Minibinder variants against a bacterial DUF1203 domain-containing protein

Target sequence: MSASTFQLCGLDPAPFQPLFALNDASLAARGALRRIVDNAPGYPCRISLEDAALGETVLLLPYLHQATDSPYRSSGPIYVRANAKQATLAPGHVPTSVSSRLISLRAYDEHDMMVCADVHPGNEVAAALEVLFADAGVAYVHLHNARQGCFSCLARRVDS

Starting binder sequence: MYRITVEIDPERGFYLEFLYDPEKDEIVSLSVITKKGRVTFKMLNPKERLLSLMKKFNYRIEKV

Computed backbone of the complex, before any changes:
């Protein structure tokens, strides 16, 4: 069994793959923008949980990251890379795209109500998640980049 | 000052350590201890967390 109580999860690429074939007008009609990466780091992908490299194509698009019926239902912009592979992270692993940033942690219960929230430097996120998941009342945690506010990834408890 | 060690998963070497100042009635530090080492950091409402954990896990209290 893993020594950790959490696993960070990247988004499934399947819903995003067809969008890369659209022209710019069709993307704009959906509130999405195609961008070519001009800074590295600066374009964190929510599928791979890696920053996109210079010259890569990404989409900036609205994403319903908290798709619940609770008052915490919310959406916001995310980046996704063309041809991204879904992150395959070991339990307890925090990728550089998270550990290098200031992170807002939003913990939710099984009824999708936020039960606590805090902000940490990314290098403290692993320890903070281990404390949060020791509380059985926490069903899952969302990570957001604290500066821009955008959704980063889901953290779930590792089954032991 | 008291050190309160909560045994989250002692077989894997996973503990939480809270340093409690009884004069100020506050937690002055929180550490996660694993086989990889110790990480000390701050969280909101650490007393409420400690109390919740003490209801569910074994713990030790030492004067330091």
């Amino acid at each position: 069994m893993s020594a950790s109580t959490f696993q960070l999860c990247g988004l499934d690429p399947a819903p995003f793959q067809p969008l890369f074939a659209l022209n710019d007008a069709s993307l704009a009609a959906r509130g999405a923008l195609r961008r070519i990466v001009d800074n590295a780091p600066g374009y964190p992908c929510r599928i791979s949980l890696e920053d996109a490299a210079l010259g890569e194509t990404v989409l900036l698009l609205p994403y319903l990251h908290q798709a619940t019926d609770s008052p915490y239902r919310s959406s916001g912009p995310i980046y996704v890379r063309a041809n991204a592979k879904q992150a395959t992270l070991a339990p307890g692993h925090v990728p550089t795209s998270v550990s290098s940033r200031l992170i807002s942690l939003r913990a939710y219960d099984e009824h999708d109500m936020m039960v606590c929230a805090d902000v940490h430097p990314g290098n403290e996120v692993a320890a903070a998640l281990e404390v949060l998941f020791a509380d059985a009342g926490v069903a899952y945690v969302h990570l957001h980049n604290a500066r821009q506010g955008c959704f980063s990834c889901l953290a779930r408890r590792v089954d032991s | 000052m008291y050190r309160i060690t909560v045994e989250i998963d002692p077989e894997r070497g996973f503990y939480l350590e809270f340093l409690y100042d009884p004069e100020k009635d506050e937690i002055v530090s929180l550490s996660v201890i694993t086989k990889k080492g110790r990480v000390t950091f701050k969280m909101l409402n650490p007393k409420e967390r400690l109390l919740s954990l003490m209801k569910k896990f074994n713990y030790r209290i030492e004067k330091v």

All structures and binding outcomes described here were computed, and none was measured in an experiment.

1. The first candidate made the change L44P in the starting design, which served as the current lead. Binder L44, in a loop, lay against target D118 and hydrogen-bonded to it through the backbone. The bottom line on L44P was far poorer predicted binding. No reliable binding arrangement emerged. Proline lacks an amide hydrogen and restricts the backbone, so it may have disrupted that bond or the loop's shape.

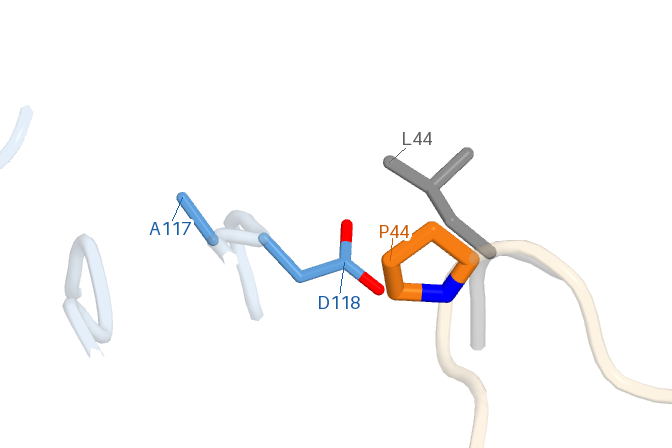
L44P overlaid on the lead's pose near target A117 and D118, with the old side chain gray, the new one orange and target residues blue. The close-ups each come from a single predicted structure, whose polar contacts are dashed; the text goes by what most predictions agree on, which may be fewer bonds.

2. This candidate combined F41Y and L44R. Binder F41, on strand 4, touched target H120, E124, A127, A128 and V131, while L44 held target D118. Against the target, the variant was predicted to perform far worse than the current lead. Its placement was uncertain. Both changes added polarity where nonpolar side chains had met the target, and either could have been responsible.

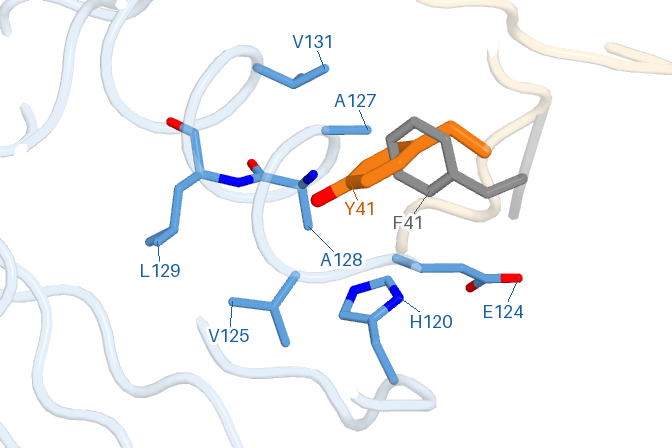
F41Y overlaid near target H120, E124, A127, A128 and V131.

3. K56W replaced a lysine on binder helix 1 that only grazed target A136. For the binder carrying K56W, modelled association was strongly disfavored relative to the current lead. The complex could not be modelled with confidence. Losing so slight a contact hardly explained this, although the bulky indole may have crowded the interface edge.

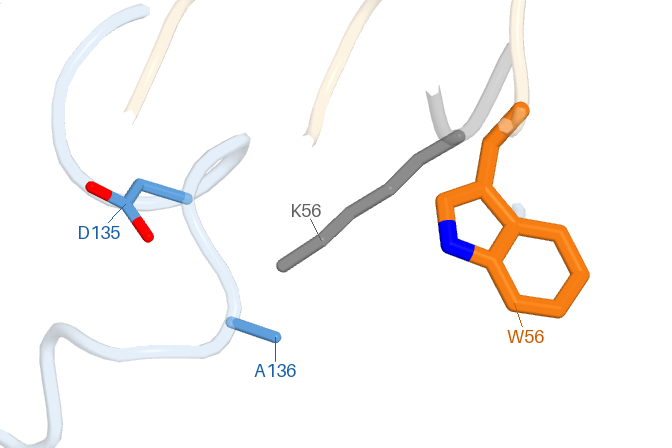
K56W beside target D135 and A136.

4. G13N was paired with F41Y. Binder G13, on strand 2, had no lasting contact with the target, whereas F41 rested on the target helix around A127 and A128. Predicted binding went down sharply with this pair. No dependable pose was found. The tyrosine hydroxyl may have been hard to bury, or the binder's fold may have needed glycine's flexibility.

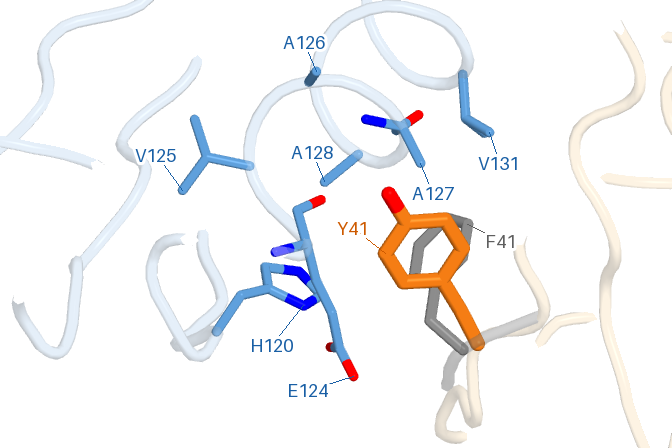
F41Y overlaid beside target H120, E124 to A128, and V131.

5. F41Y next came with L53S. Binder L53, on helix 1, leaned on target A134, further along the helix that F41 touched. The bottom line on this pair was much weaker computed binding. The binder had no well-defined position. Serine probably gave up nonpolar contact with A134. Tyrosine at 41 was suspect after three poor results, but each included a second change.

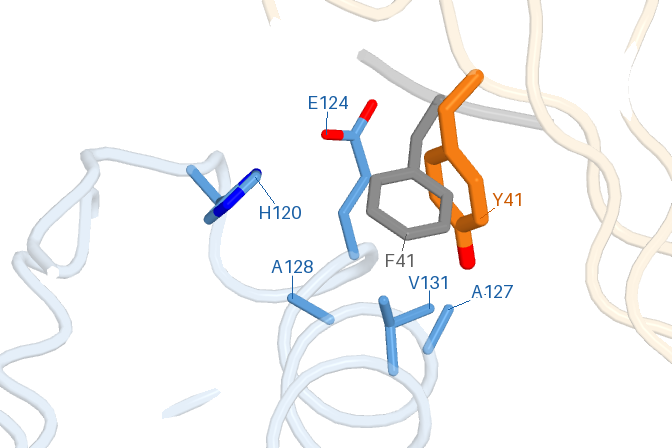
F41Y overlaid among target H120, E124, A127, A128 and V131.

6. F14Y and F41V altered two binder aromatics: F14, on strand 2, which rested against target E130, and F41, which spanned five target residues. Against the target, this variant fared far worse in the prediction than the current lead. Its contacts could not be assigned reliably. Valine was probably too short to cover the ring's patch, though the new hydroxyl at 14 may also have mattered.

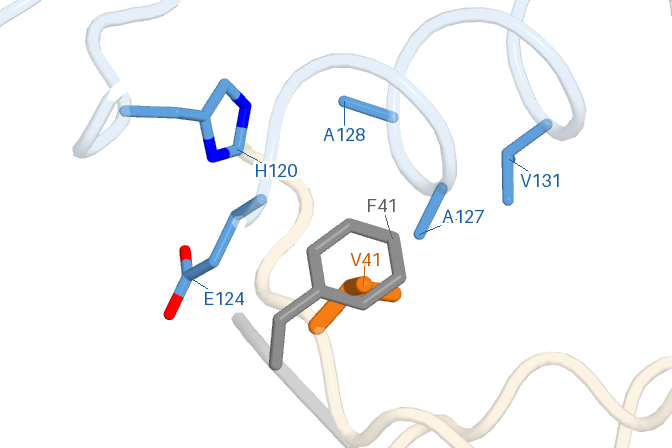
F41V overlaid near target H120, E124, A127, A128 and V131.

7. This candidate carried R12L and V32E. Binder loop residue R12 brushed target S2, A3 and S4, and V32, on strand 3, sat against target A127. For this binder, predicted association was heavily disfavored relative to the current lead. No convincing complex resulted. An alanine methyl offers a carboxylate nothing in exchange for lost water, which made V32E a plausible cause, but its effect was not separated from that of R12L.

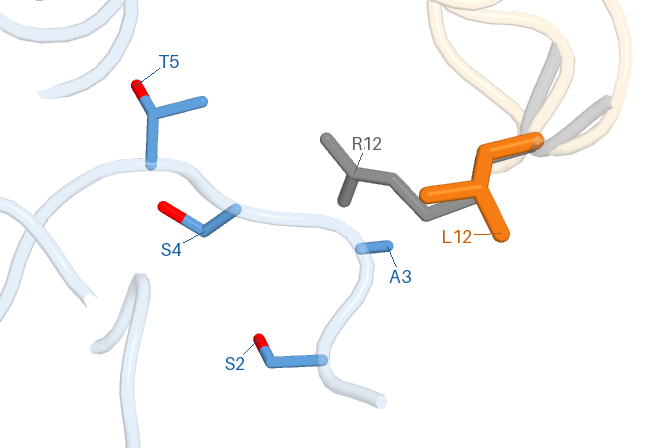
R12L overlaid near target S2, A3, S4 and T5.

8. K42M and L44K changed the binder loop after strand 4. K42 had lightly touched target D118 and H120, and L44 had made the backbone hydrogen bond to D118. With these changes, computed binding fell steeply. The pose was unresolved, so there was no evidence that the new lysine paired with D118. A nearby opposite charge may have been a poor substitute for leucine's fit, with K42M a possible contributor.

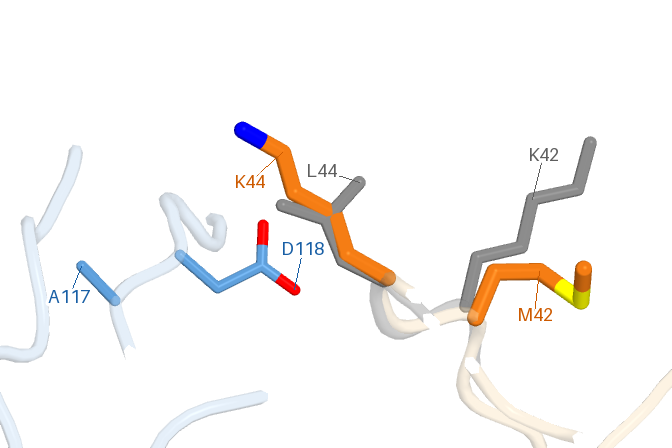
L44K and K42M overlaid near target A117 and D118.

9. V32F alone enlarged the binder strand 3 residue that met target A127. The bottom line on V32F was a large loss of predicted binding. The binder could not be placed securely. Because phenylalanine kept the site nonpolar, size or shape was the likelier problem: the ring may have held the binder's sheet away from the target helix.

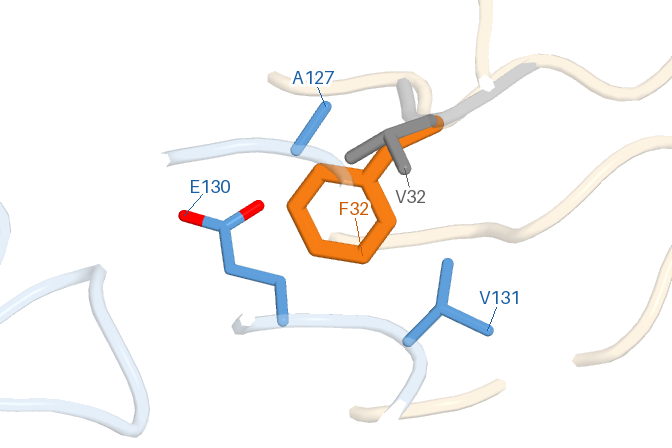
V32F overlaid near target A127, E130 and V131.

10. F41P removed the binder ring that lay across target H120 and the helical face from E124 to V131. Against the target, the F41P variant was computed to perform much worse than the current lead. It yielded no trustworthy arrangement. Proline probably both sacrificed the broad contact and disturbed strand 4, since it fits poorly into a sheet's hydrogen bonding.

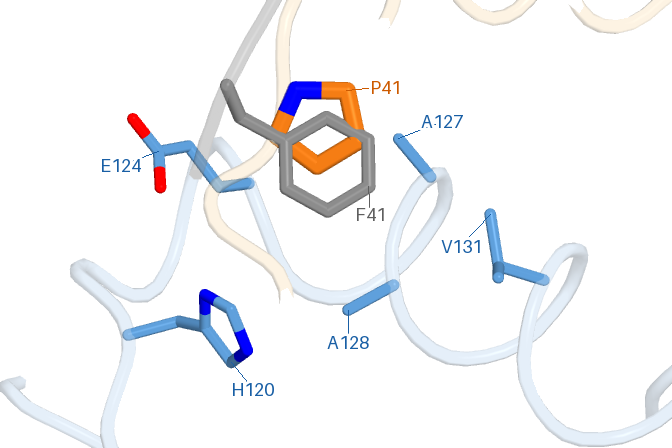
F41P overlaid near target H120, E124, A127, A128 and V131.

11. M43S shortened a binder loop residue that nestled against target V131 and L132. For the binder carrying M43S, association was predicted to be far less favorable than for the current lead. No clear binding mode appeared. Methionine's long, flexible, nonpolar chain suited those two aliphatic residues, and a small polar serine was unlikely to reach or cover them.

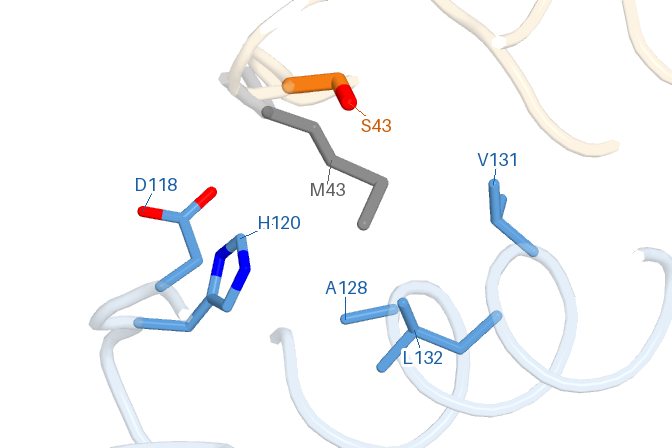
M43S overlaid near target D118, H120, A128, V131 and L132.

12. S52H and K56V both fell on binder helix 1. S52 had no persistent target contact, and K56 skimmed target A136. Predicted binding went up, and this candidate became the current lead, carrying both changes forward. H52 hydrogen-bonded to target D135, V56 made no consistent contact, and I8 on binder strand 1 now met target A134. Histidine's longer reach to the carboxylate was a plausible reason, though neither change was tested alone.

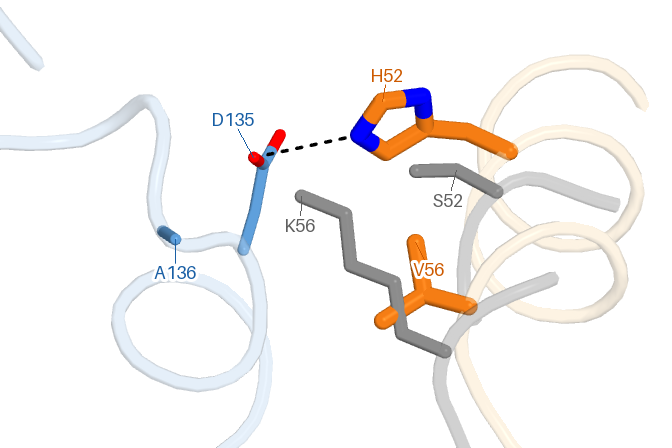
S52H and K56V beside target D135 and A136.

13. N45R changed a binder loop residue that had no regular contact with the target. The bottom line on N45R was far poorer modelled binding than for the current lead. The binder's position became uncertain, and the contacts did not explain why. An indirect effect on neighboring M43 and L44 was one possibility.

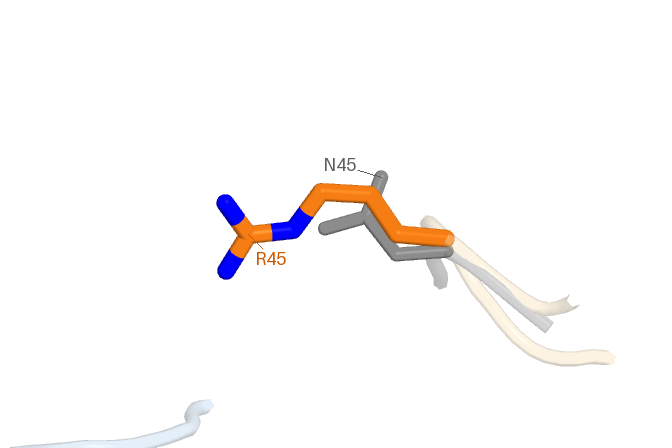
N45R overlaid on the lead's pose, with no target residue close enough to draw.

14. R12E was combined with L30F. Binder R12 made glancing contact with target S2 and A3, and L30, on strand 3, just reached target V131. Against the target, the variant was expected to perform far worse than the current lead. No reliable interface was obtained. A ring at 30 may have crowded V131, but the charge reversal at 12 could also have contributed.

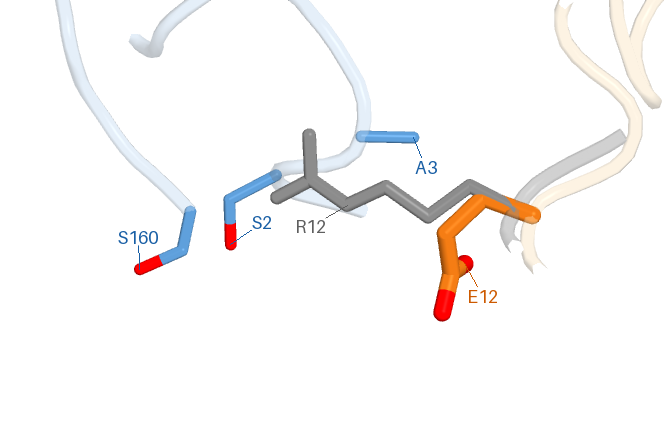
R12E overlaid near target S2, A3 and S160.

15. L44H and L53M replaced two binder leucines. L44 still lay against target D118 with its backbone hydrogen bond, while L53 now only grazed target A134. For the binder carrying both, computed association was strongly disfavored relative to the current lead. Its docking was doubtful. The polar imidazole may have fitted the loop less well than leucine, or the more flexible methionine may have loosened packing around helix 1.

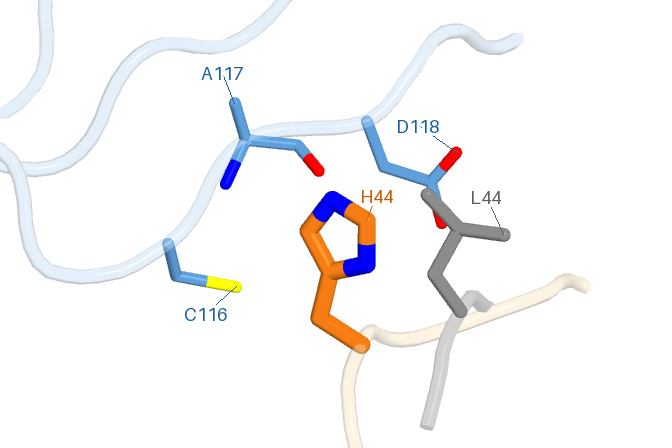
L44H beside target C116, A117 and D118.

16. F41Q came with H52S, which restored the starting serine. Binder F41 covered its patch around target A127 and A128, and H52 hydrogen-bonded to target D135. Predicted binding dropped far below that of the current lead. There was no credible pose to inspect. Glutamine lacked the flat nonpolar face, and serine had not engaged D135 before, so two contacts were probably weakened together.

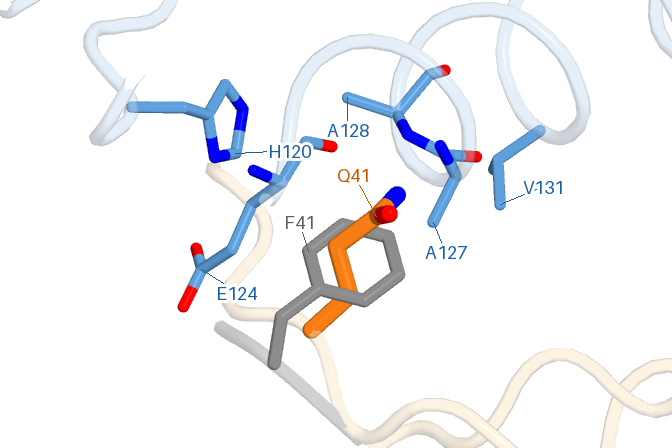
F41Q overlaid near target H120, E124, A127, A128 and V131.

17. This candidate carried K42L and H52Y. Binder K42 sat at the fringe of target D118 and H120, and H52 was bonded to target D135. The bottom line on the pair was much poorer predicted binding. The geometry of the complex remained unsettled. Tyrosine can donate a hydrogen bond but may have been too long for this one, and losing the lysine near acidic D118 may also have hurt.

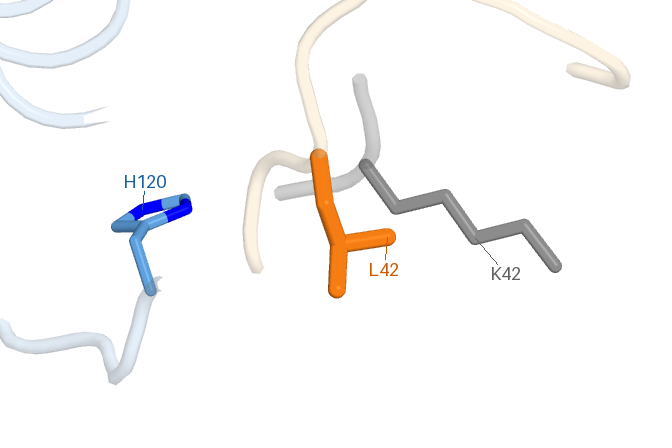
K42L overlaid near target H120.

18. F57Y added a hydroxyl to a binder loop residue that had only marginal contact with target A134. Against the target, the F57Y variant was predicted to perform better than the current lead, and it took over that role. Y57 formed a hydrogen bond to the backbone of A134. As the only change, it earned the credit, probably because it kept the ring while reaching an available polar partner.

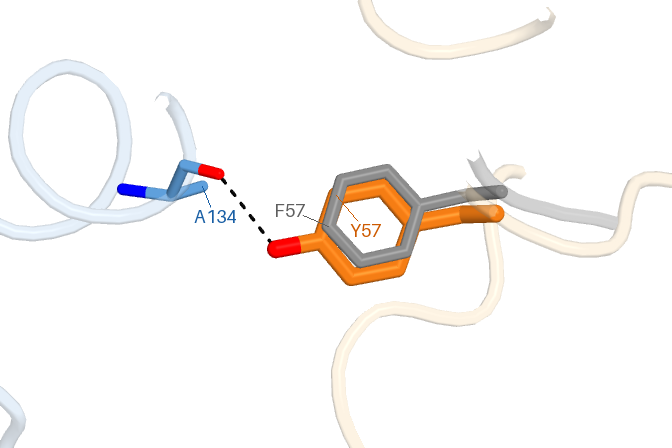
F57Y beside target A134.

19. R12L was paired with L44N. Binder R12 brushed target S2, A3 and S160, and L44 held target D118. For this binder, modelled association was strongly disfavored relative to the current lead. L12 rested on target M1, while N44 kept both the packing and the backbone bond to D118 and added another hydrogen bond to it. These contacts did not explain the loss, though stripping water from asparagine may have cost more than the bond returned.

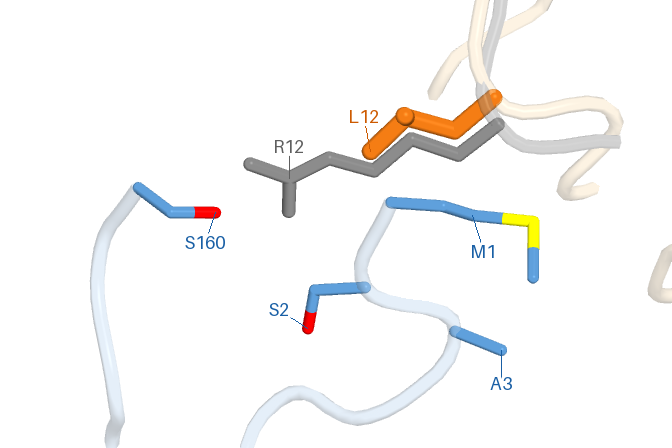
R12L beside target M1, S2, A3 and S160.

The best design overall was candidate 18, carrying S52H, K56V and F57Y. It had a confidently modelled interface and ranked far above the starting design in predicted binding.

Final binder sequence: MYRITVEIDPERGFYLEFLYDPEKDEIVSLSVITKKGRVTFKMLNPKERLLHLMKVYNYRIEKV

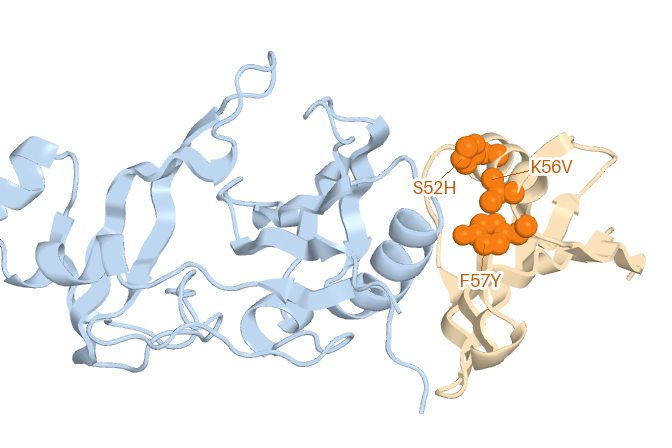
The whole final complex, with the target pale blue, the binder pale orange and side chains that differ from the start as orange spheres.

The predictions favored a binder that covered the target helix around A127 to A134 with closely fitted nonpolar side chains. Binder F41 made the broadest contact, across target H120, E124, A127, A128 and V131. Compact V32 and V39 met target A127, while binder L16, L30, M43 and R49 gathered around target V131, with M43 also reaching L132. Binder I8 and L53 covered target A134, and F14 lay against target T5 and E130.

Around that core, the favored design made hydrogen bonds from the backbone of L44 to target D118, from histidine at 52 to target D135, and from tyrosine at 57 to the backbone of target A134. The histidine's benefit was seen only alongside valine at 56.

Single changes argued against proline at binder positions 41 and 44, bulky rings at 32 and 56, serine at 43 and arginine at 45. Every candidate that replaced F41, L44, R12 or K42 also ranked far lower, although most carried a second change that could share the blame. The predictions thus favored preserving the size and nonpolar character of the core and adding hydrogen bonds at its edge, near target A134 and D135.